An aspartate projects from a loop of this gammaproteobacterial nuclease, placing a negative charge beside a patch of leucine, valine and isoleucine. A nanobody directed at this surface meets polar and hydrophobic chemistry side by side.

Target nuclease: MKVAGIKIFLGSLLLVSNIANADFVARVIGVTDGDTITVLDRSNNQIKVRLADIDAPEKSQPFGAKAKQALSDLTFNRNVYIQEKGYDKYHRLIGTVLVGVDPINRIMVKNGMAWAFREYLDDPIMLDLESYARKNKIGLWQDAKPVYPSMWRKNQSQ

Starting nanobody: QVQLQESGGGLVQAGGSLRLSCAASERISSFKAMGWFRQAPGREREFLAQIFLRTGVTYYAESVKDRTTISRDNAKNTVYLEMNNLNADDTGIYFCAASRTGSLSYSDDYDYWGQGTQVTVSS

Structure prediction before any mutation:
């Protein structure tokens, strides 16, 4: 690894560190499903954001329409604070989305509108919130045998 | 004309519980959200809890979330607030509110308000 020369390091490191993983405010202009929104930033760029740490039922999956409606109720036409977590292979920004003090990501799981997304789970409280919703049969947990979205996707591709 | 009527207030001992009702003059399914607020003497109105009526999604203020439940009964056009382990800071006027446009926790986003019911927590 190059130590990025001190003068390049000072200038380049400052520029790089100021650009990476910045939080920003944007207005929600669309909701695709229970874990994907489209926002308009202050420069009028449209950015597709996937909610970090959750996996909502697919649109065609049971409870998918309710999960989408729940995310819309919480976010649509609101200014949201987005904490960037990176990008996925589909060019979507992965983020934690806040209205007020609570992440919408956590609200979705606690209300049984999404699973905690175990493969890439970053927020340690998410499994506790999912357990709470399951124990109290909230949202999708009213179904005796809810199907994890990744399994639903595999079953539909056959 | 939408009317919201709170009931169930009164004097409660510290450590006790309250259960408030808010009866609406029309079907509560016509609203996007209903919620509860309170106002203590000399303080601004404080959000407590909200329910989105189509999905049943609930949202709570951080200060009360561990001891508070909002629920609904569509057949009775009524929304309820239950709060446990009351203390003196819970004294105030409790308001029911409803919105057709829906939003989180902001009083300005609620179109209809009840008259309020007094809750007083004694030692």
């Amino acid at each position: 690894m190059k130590v990025a020369g001190i003068k390049i390091f000072l200038g380049s490191l400052l520029l790089v560190s100021n650009i990476a993983n910045a939080d920003f405010v944007a207005r929600v202009i669309g909701v695709t499903d229970g874990d994907t929104i489209t926002v308009l930033d202050r420069s009028n760029n449209q950015i597709k954001v996937r909610l970090a740490d959750i996996d909502a039922p697919e649109k065609s999956q049971p409870f998918g329409a309710k999960a989408k409606q729940a995310l819309s109720d919480l976010t649509f036409n609101r200014n949201v604070y987005i904490q960037e977590k990176g990008y996925d292979k589909y060019h979507r920004l992965i983020g934690t989305v806040l209205v007020g003090v609570d992440p919408i990501n956590r609200i979705m799981v606690k209300n049984g509108m999404a699973w905690a997304f175990r493969e890439y789970l970053d927020d340690p409280i998410m499994l506790d919130l999912e357990s709470y919703a399951r124990k109290n049969k909230i949202g999708l947990w009213q179904d005796a045998k809810p199907v994890y979205p990744s399994m639903w996707r595999k079953n539909q591709s056959q | 004309q939408v009317q919201l009527q709170e009931s169930g207030g009164g004097l409660v001992q510290a450590g006790g519980s309250l259960r408030l009702s808010c009866a609406a003059s029309e079907r509560i399914s016509s609203f996007k959200a209903m919620g509860w607020f309170r106002q203590a003497p000399g303080r601004e109105r404080e959000f407590l809890a909200q329910i989105f009526l189509r999905t049943g999604v609930t949202y709570y203020a951080e200060s009360v979330k561990d001891r508070t439940t909002i629920s609904r009964d569509n057949a009775k056009n009524t929304v309820y607030l239950e709060m446990n382990n009351l203390n003196a800071d819970d004294t105030g006027i409790y308001f029911c509110a409803a919105s057709r446009t829906g939003s989180l926790s902001y009083s300005d986003d609620y179109d209809y308000w009840g008259q309020g019911t007094q809750v007083t927590v004694s030692s």

Numbering runs sequentially along each chain, without an antibody scheme, making that aspartate D102. Initially, the binder's CDR2 loop lies across target residues Q69, A70, D73, L74, D102, I107, N111 and M113, while its CDR3 reaches L74 and V99. Each candidate is made from, and compared with, the incumbent, the best design so far. All structures and effects on binding are computational predictions rather than measurements.

## Candidate 1: T55S

With T55S in CDR2, the modelled interaction gets stronger. Serine keeps threonine's contacts with target Q69 and A70 and adds a hydrogen bond to D73, while binder V57 also reaches A70. Losing the methyl group may let the hydroxyl turn toward the carboxylate. This candidate becomes the incumbent.

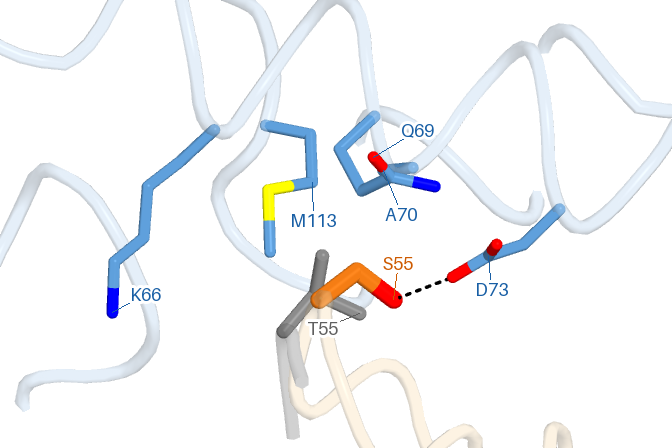
T55S beside target K66, Q69, A70, D73 and M113, with the old side chain gray, the new one orange and target residues blue. The close-ups each come from a single predicted structure, whose polar contacts are dashed; a bond that most other predictions lack is treated as absent in the text.

## Candidate 2: S55T, T101S and Y106A

Combining S55T, T101S and Y106A outperforms the incumbent in silico. The restored threonine gives up the bond to target D73 but touches K66, Q69 and A70. Neither CDR3 position steadily contacts the target, before or after, yet binder Y59 gains target P103, and binder L104 gains D102 and I107. Only T101S and Y106A distinguish this design from the start, suggesting an indirect benefit from one or both. It is carried forward.

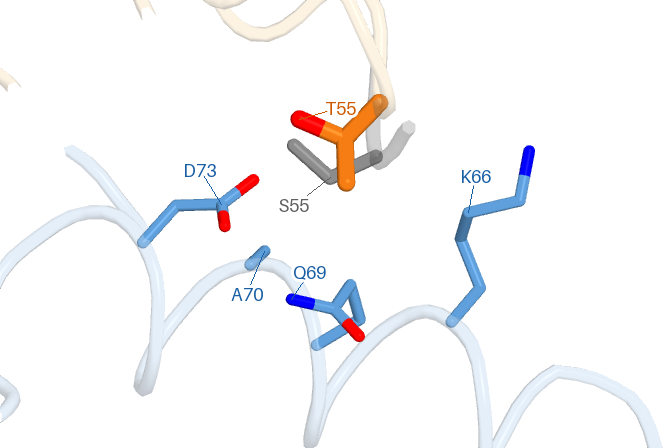
S55T with target K66, Q69, A70 and D73.

## Candidate 3: S105T

S105T in CDR3 is predicted to be very harmful. Serine hydrogen-bonds to target D102 through its backbone and side chain, whereas threonine merely grazes R78. Binder G102 also loses its backbone bond to target R78. The hydroxyl survives the mutation, so the added methyl probably disturbs the geometry needed to engage the aspartate. Serine stays.

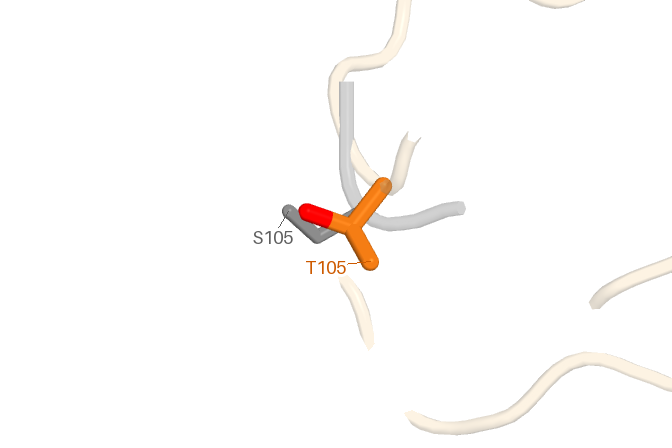
S105T, with the old binder laid onto the new pose and no target residue near enough to draw.

## Candidate 4: F52N

The F52N candidate underperforms by a wide margin in silico. The incumbent's CDR2 phenylalanine rests against target D73 and L74, but with asparagine the nanobody cannot be placed reliably. A small polar amide is presumably a poor substitute for a ring covering exposed leucine. F52 is retained.

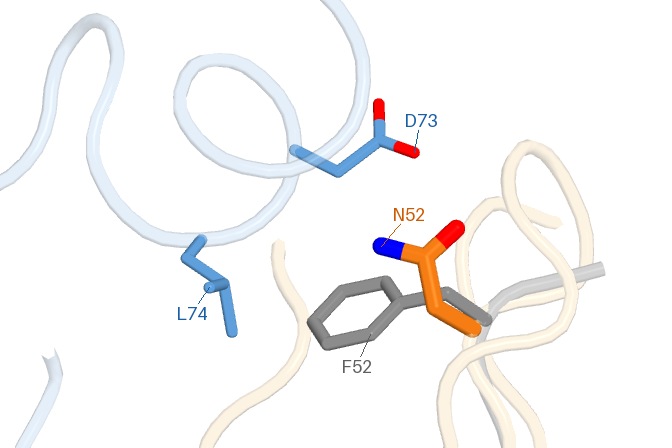
F52N laid onto the earlier pose, beside target D73 and L74.

## Candidate 5: V57A

V57A makes the modelled interaction much weaker. This CDR2 valine sits against target N111 and M113, and the alanine variant has no dependable docking arrangement. Alanine may be too short to fill the space beside the methionine. The incumbent stands.

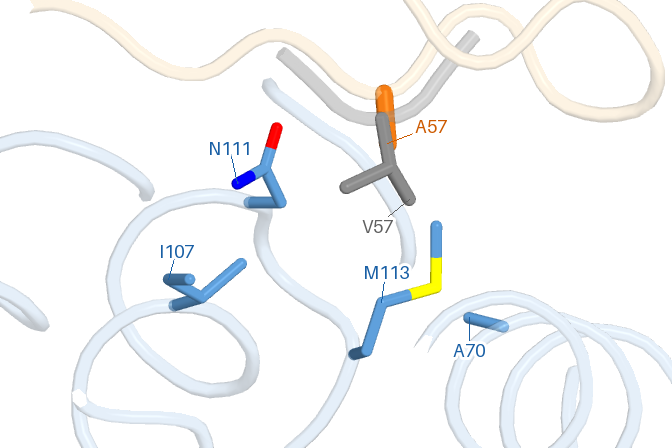
V57A superposed on the earlier pose, with target A70, I107, N111 and M113.

## Candidate 6: V57P

At the same position, V57P is predicted to be severely harmful and is discarded. The pose is too uncertain to say what replaces valine's contacts with target N111 and M113. Proline is nonpolar and similar in size, but it restricts the backbone and removes its amide hydrogen. Together with alanine, it suggests that shape matters here as well as hydrophobicity.

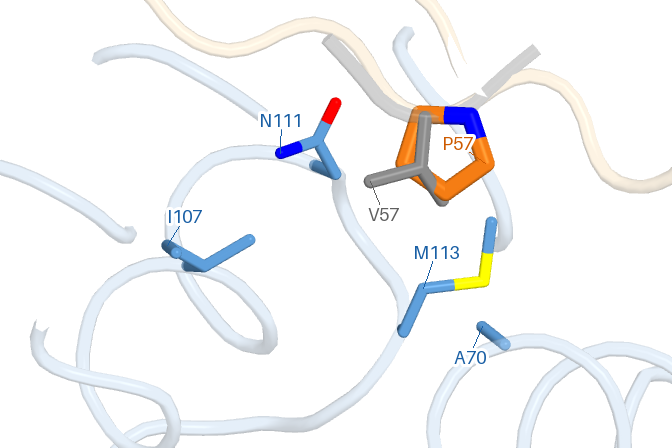
V57P superposed on the earlier pose, with target A70, I107, N111 and M113.

## Candidate 7: L104I

With L104I in CDR3, the modelled interaction gets far weaker. Leucine nestles among target L74, D102 and I107, while isoleucine lies against R78 and V99 instead. Binder Y59 switches its hydrogen bond from target D102 to the backbone of V99. Moving the side chain's branch closer to the main chain appears to rearrange the interface, although volume is unchanged. Leucine is kept.

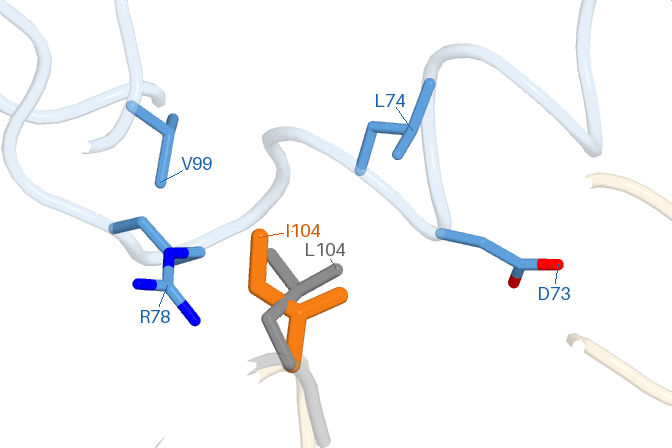
L104I near target D73, L74, R78 and V99, with the old binder laid onto the new pose.

## Candidate 8: R54S

R54S in CDR2 underperforms in silico. Arginine lies along target Q69 and hydrogen-bonds to it, whereas serine makes a backbone bond to K66. Binder K32 gains a salt bridge with target D73, but binder Y59 loses its bond to D102 and its contact with P103. Arginine's long reach and polar tip may help hold the loop in register, and R54 remains.

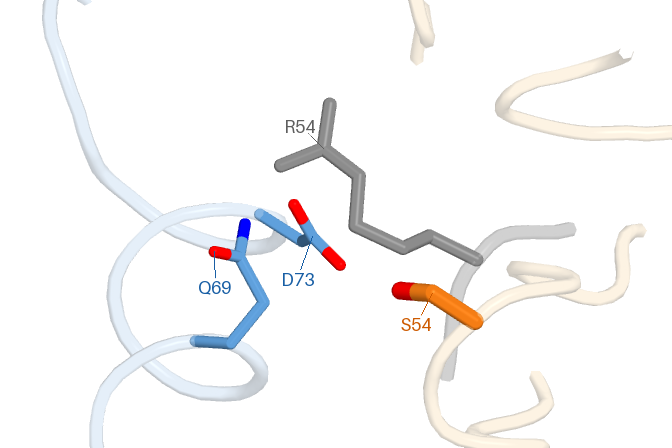
R54S beside target Q69 and D73.

## Candidate 9: T55D, Y59F and S103G

Together, T55D, Y59F and S103G are predicted to be highly harmful, and no trustworthy pose emerges. Aspartate brings charge to where threonine touches target K66, Q69 and A70. Phenylalanine lacks the hydroxyl that bonds to target D102, and glycine replaces a serine that only brushes R78. Any of these could matter, and this candidate cannot separate them. The set is dropped.

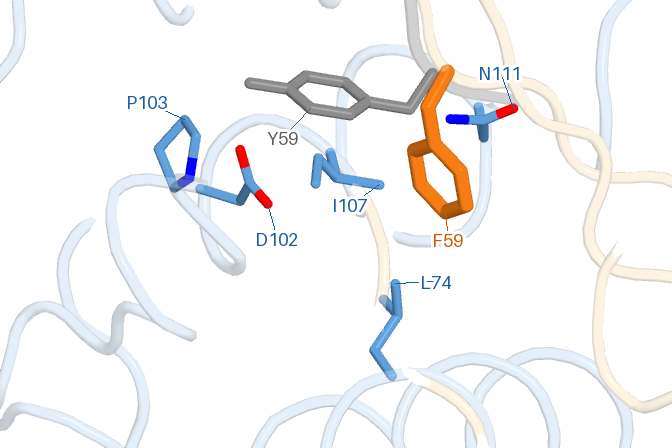
Y59F laid onto the earlier pose, among target L74, D102, P103, I107 and N111.

## Candidate 10: S103P

The modelled interaction becomes much weaker with S103P. This CDR3 serine hardly meets target R78, yet replacing it leaves the nanobody's placement unresolved. So faint a contact explains little, and proline more likely forces an unsuitable backbone shape just ahead of binder L104 and S105. The incumbent is unchanged.

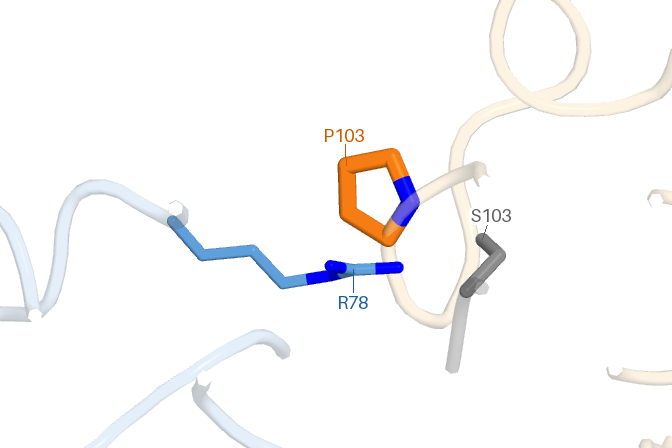
S103P near target R78.

## Candidate 11: S103G

On its own, S103G outperforms the incumbent by a wide margin in silico and is carried forward. The contacts do not explain this: glycine skims target R78 just as serine does, and binder T55 loses target A70. Glycine's small size and backbone freedom may relieve strain in CDR3. The result also points to T55D, Y59F or both as the likely liability in candidate 9.

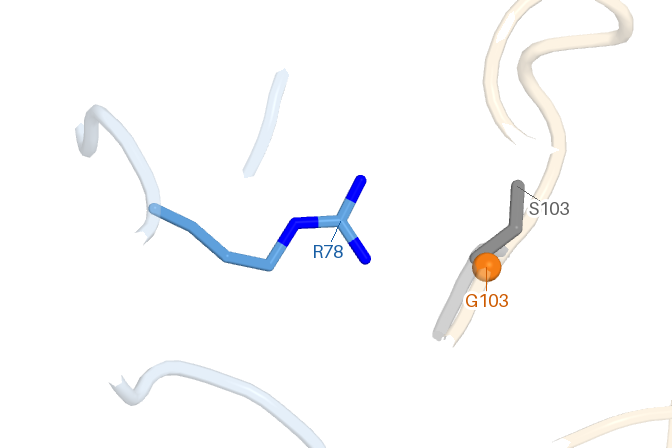
S103G near target R78.

## Candidate 12: T55M, V57T and D109Q

When T55M, V57T and D109Q are combined, the modelled interaction gets weaker. Methionine adds target A70 to the contacts with K66 and Q69, but threonine at binder position 57 scarcely reaches N111 and M113, where valine sits closely. In CDR3, glutamine reduces a salt bridge with target R78 to a hydrogen bond. Target K110 gains a salt bridge with binder E62 but also faces the like charge of binder K65. No single mutation can be blamed, and none is kept.

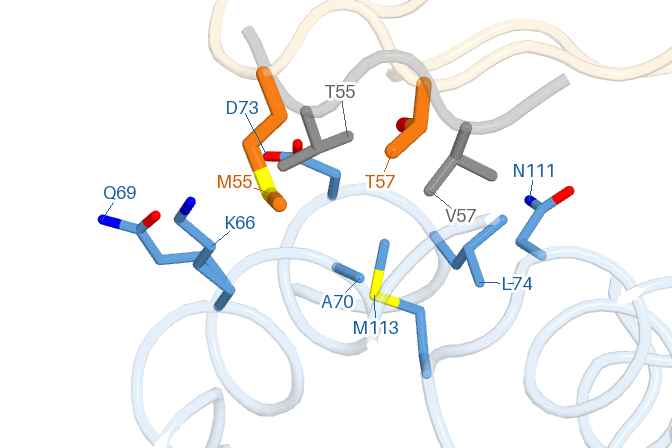
T55M and V57T with target K66, Q69, A70, D73, L74, N111 and M113.

## Candidate 13: G103A

G103A is predicted to be strongly harmful. Alanine touches target R78 as lightly as glycine does, but binder L104 loses target L74, binder Y59 loses P103, and framework residue E62 of the binder approaches the like charge of target D102. Serine, proline and alanine all trail glycine, consistent with a turn that is most comfortable without a side chain. Glycine stays.

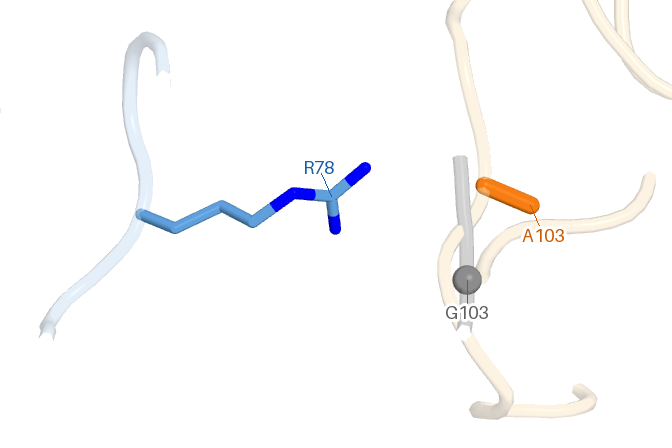
G103A near target R78.

## Candidate 14: R54L

The R54L candidate underperforms badly in silico. Leucine preserves arginine's contact with target Q69, yet binder T55 shifts from target K66 to A70, and binder Y59 and L104 lose P103 and L74, respectively. Since neither serine nor leucine substitutes well, arginine's combination of length and charge may be what suits this position. It is retained.

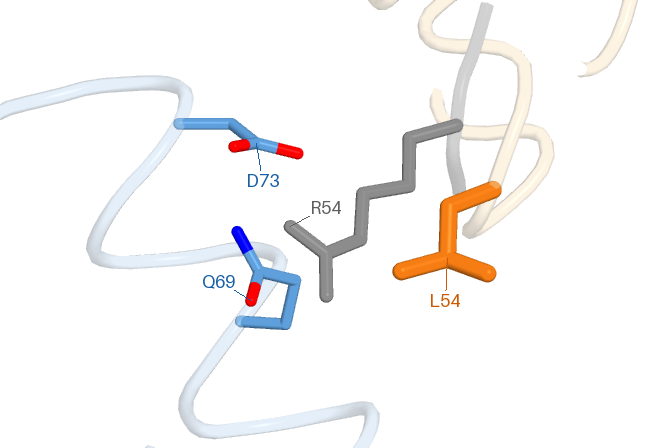
R54L beside target Q69 and D73.

## Candidate 15: Y59R, G103L and D109E

Introducing Y59R, G103L and D109E makes the modelled interaction far weaker. Arginine replaces tyrosine's hydrogen bond to target D102 with a salt bridge and touches L74 and I107. Glutamate maintains the bridge to target R78, which leucine only grazes. However, binder L104 loses target D102 and I107, and binder S105 loses its backbone bond to D102. Removing glycine is a plausible cause, though it is not isolated here. The incumbent holds.

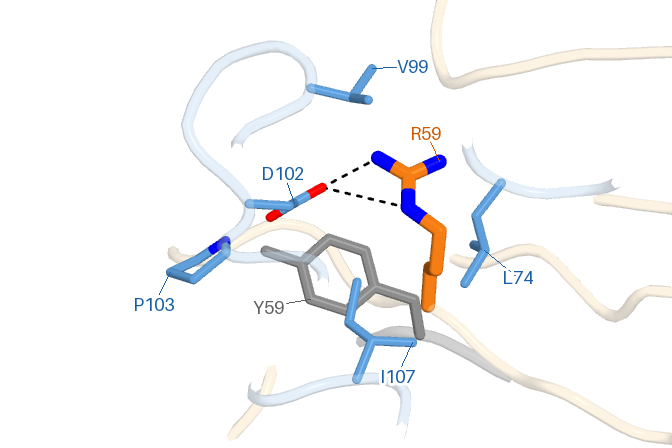
Y59R among target L74, V99, D102, P103 and I107.

## Candidate 16: T58V

T58V in CDR2 is predicted to be harmless, leaving the interaction about the same. Either residue hydrogen-bonds to target N111 through its backbone, which probably makes the hydroxyl dispensable. Binder R54 gains a bond to target Q69 without evident benefit, and the incumbent keeps threonine.

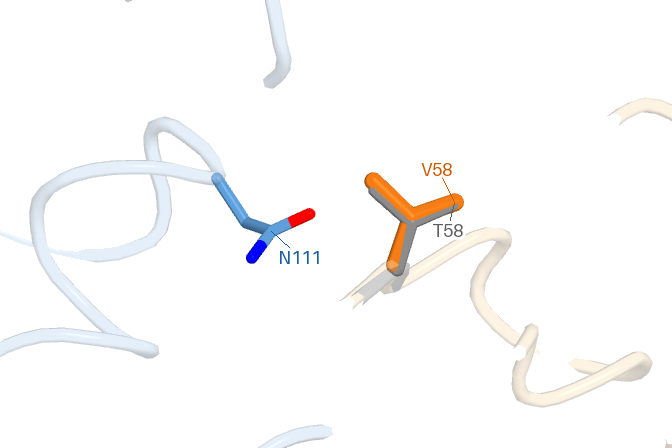
T58V beside target N111.

## The resulting design

Candidate 11 is the best overall. It carries T101S, S103G and Y106A, far outperforms the starting nanobody in silico, and has a confidently predicted interface.

Final nanobody: QVQLQESGGGLVQAGGSLRLSCAASERISSFKAMGWFRQAPGREREFLAQIFLRTGVTYYAESVKDRTTISRDNAKNTVYLEMNNLNADDTGIYFCAASRSGGLSASDDYDYWGQGTQVTVSS

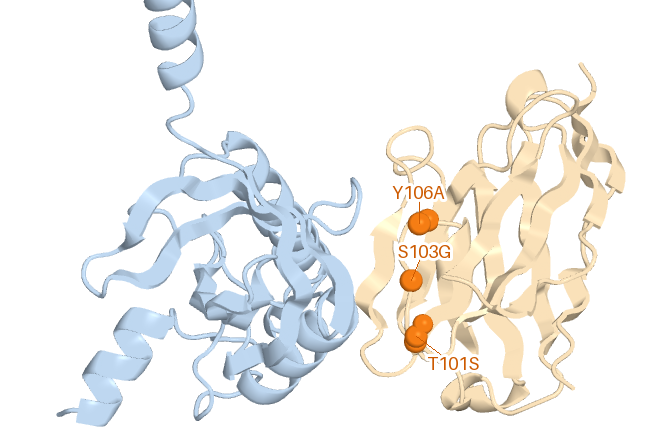
The whole final complex, with the target pale blue, the binder pale orange and side chains that differ from the start as orange spheres.

## What this target wants

The predictions favor a binder that surrounds target D102 with neutral hydrogen-bond donors and covers the neighboring hydrophobic patch. Binder Y59 and S105 supply the donors, with the tyrosine also resting on target P103 and I107. The cover comes from the binder's aromatic F52 over L74, its V57 against M113, and its L104 among L74, V99 and I107.

Around this core, the preferred binder has arginine at 54 along target Q69, a small hydroxyl-bearing residue at 55, and a carboxylate at 109 facing target R78, although that last preference is never tested alone. Binder position 58 works through its backbone and accepts threonine or valine. Within CDR3, glycine is favored at 103, alongside the pairing of serine at 101 and alanine at 106, all with little or no target contact.

The changes to avoid, by these predictions, are a side chain at binder position 103, branching next to the backbone at 104 or 105, a small polar replacement for F52, alanine or proline at 57, and serine or leucine at 54. On this surface, even one added or relocated methyl group can greatly weaken predicted binding.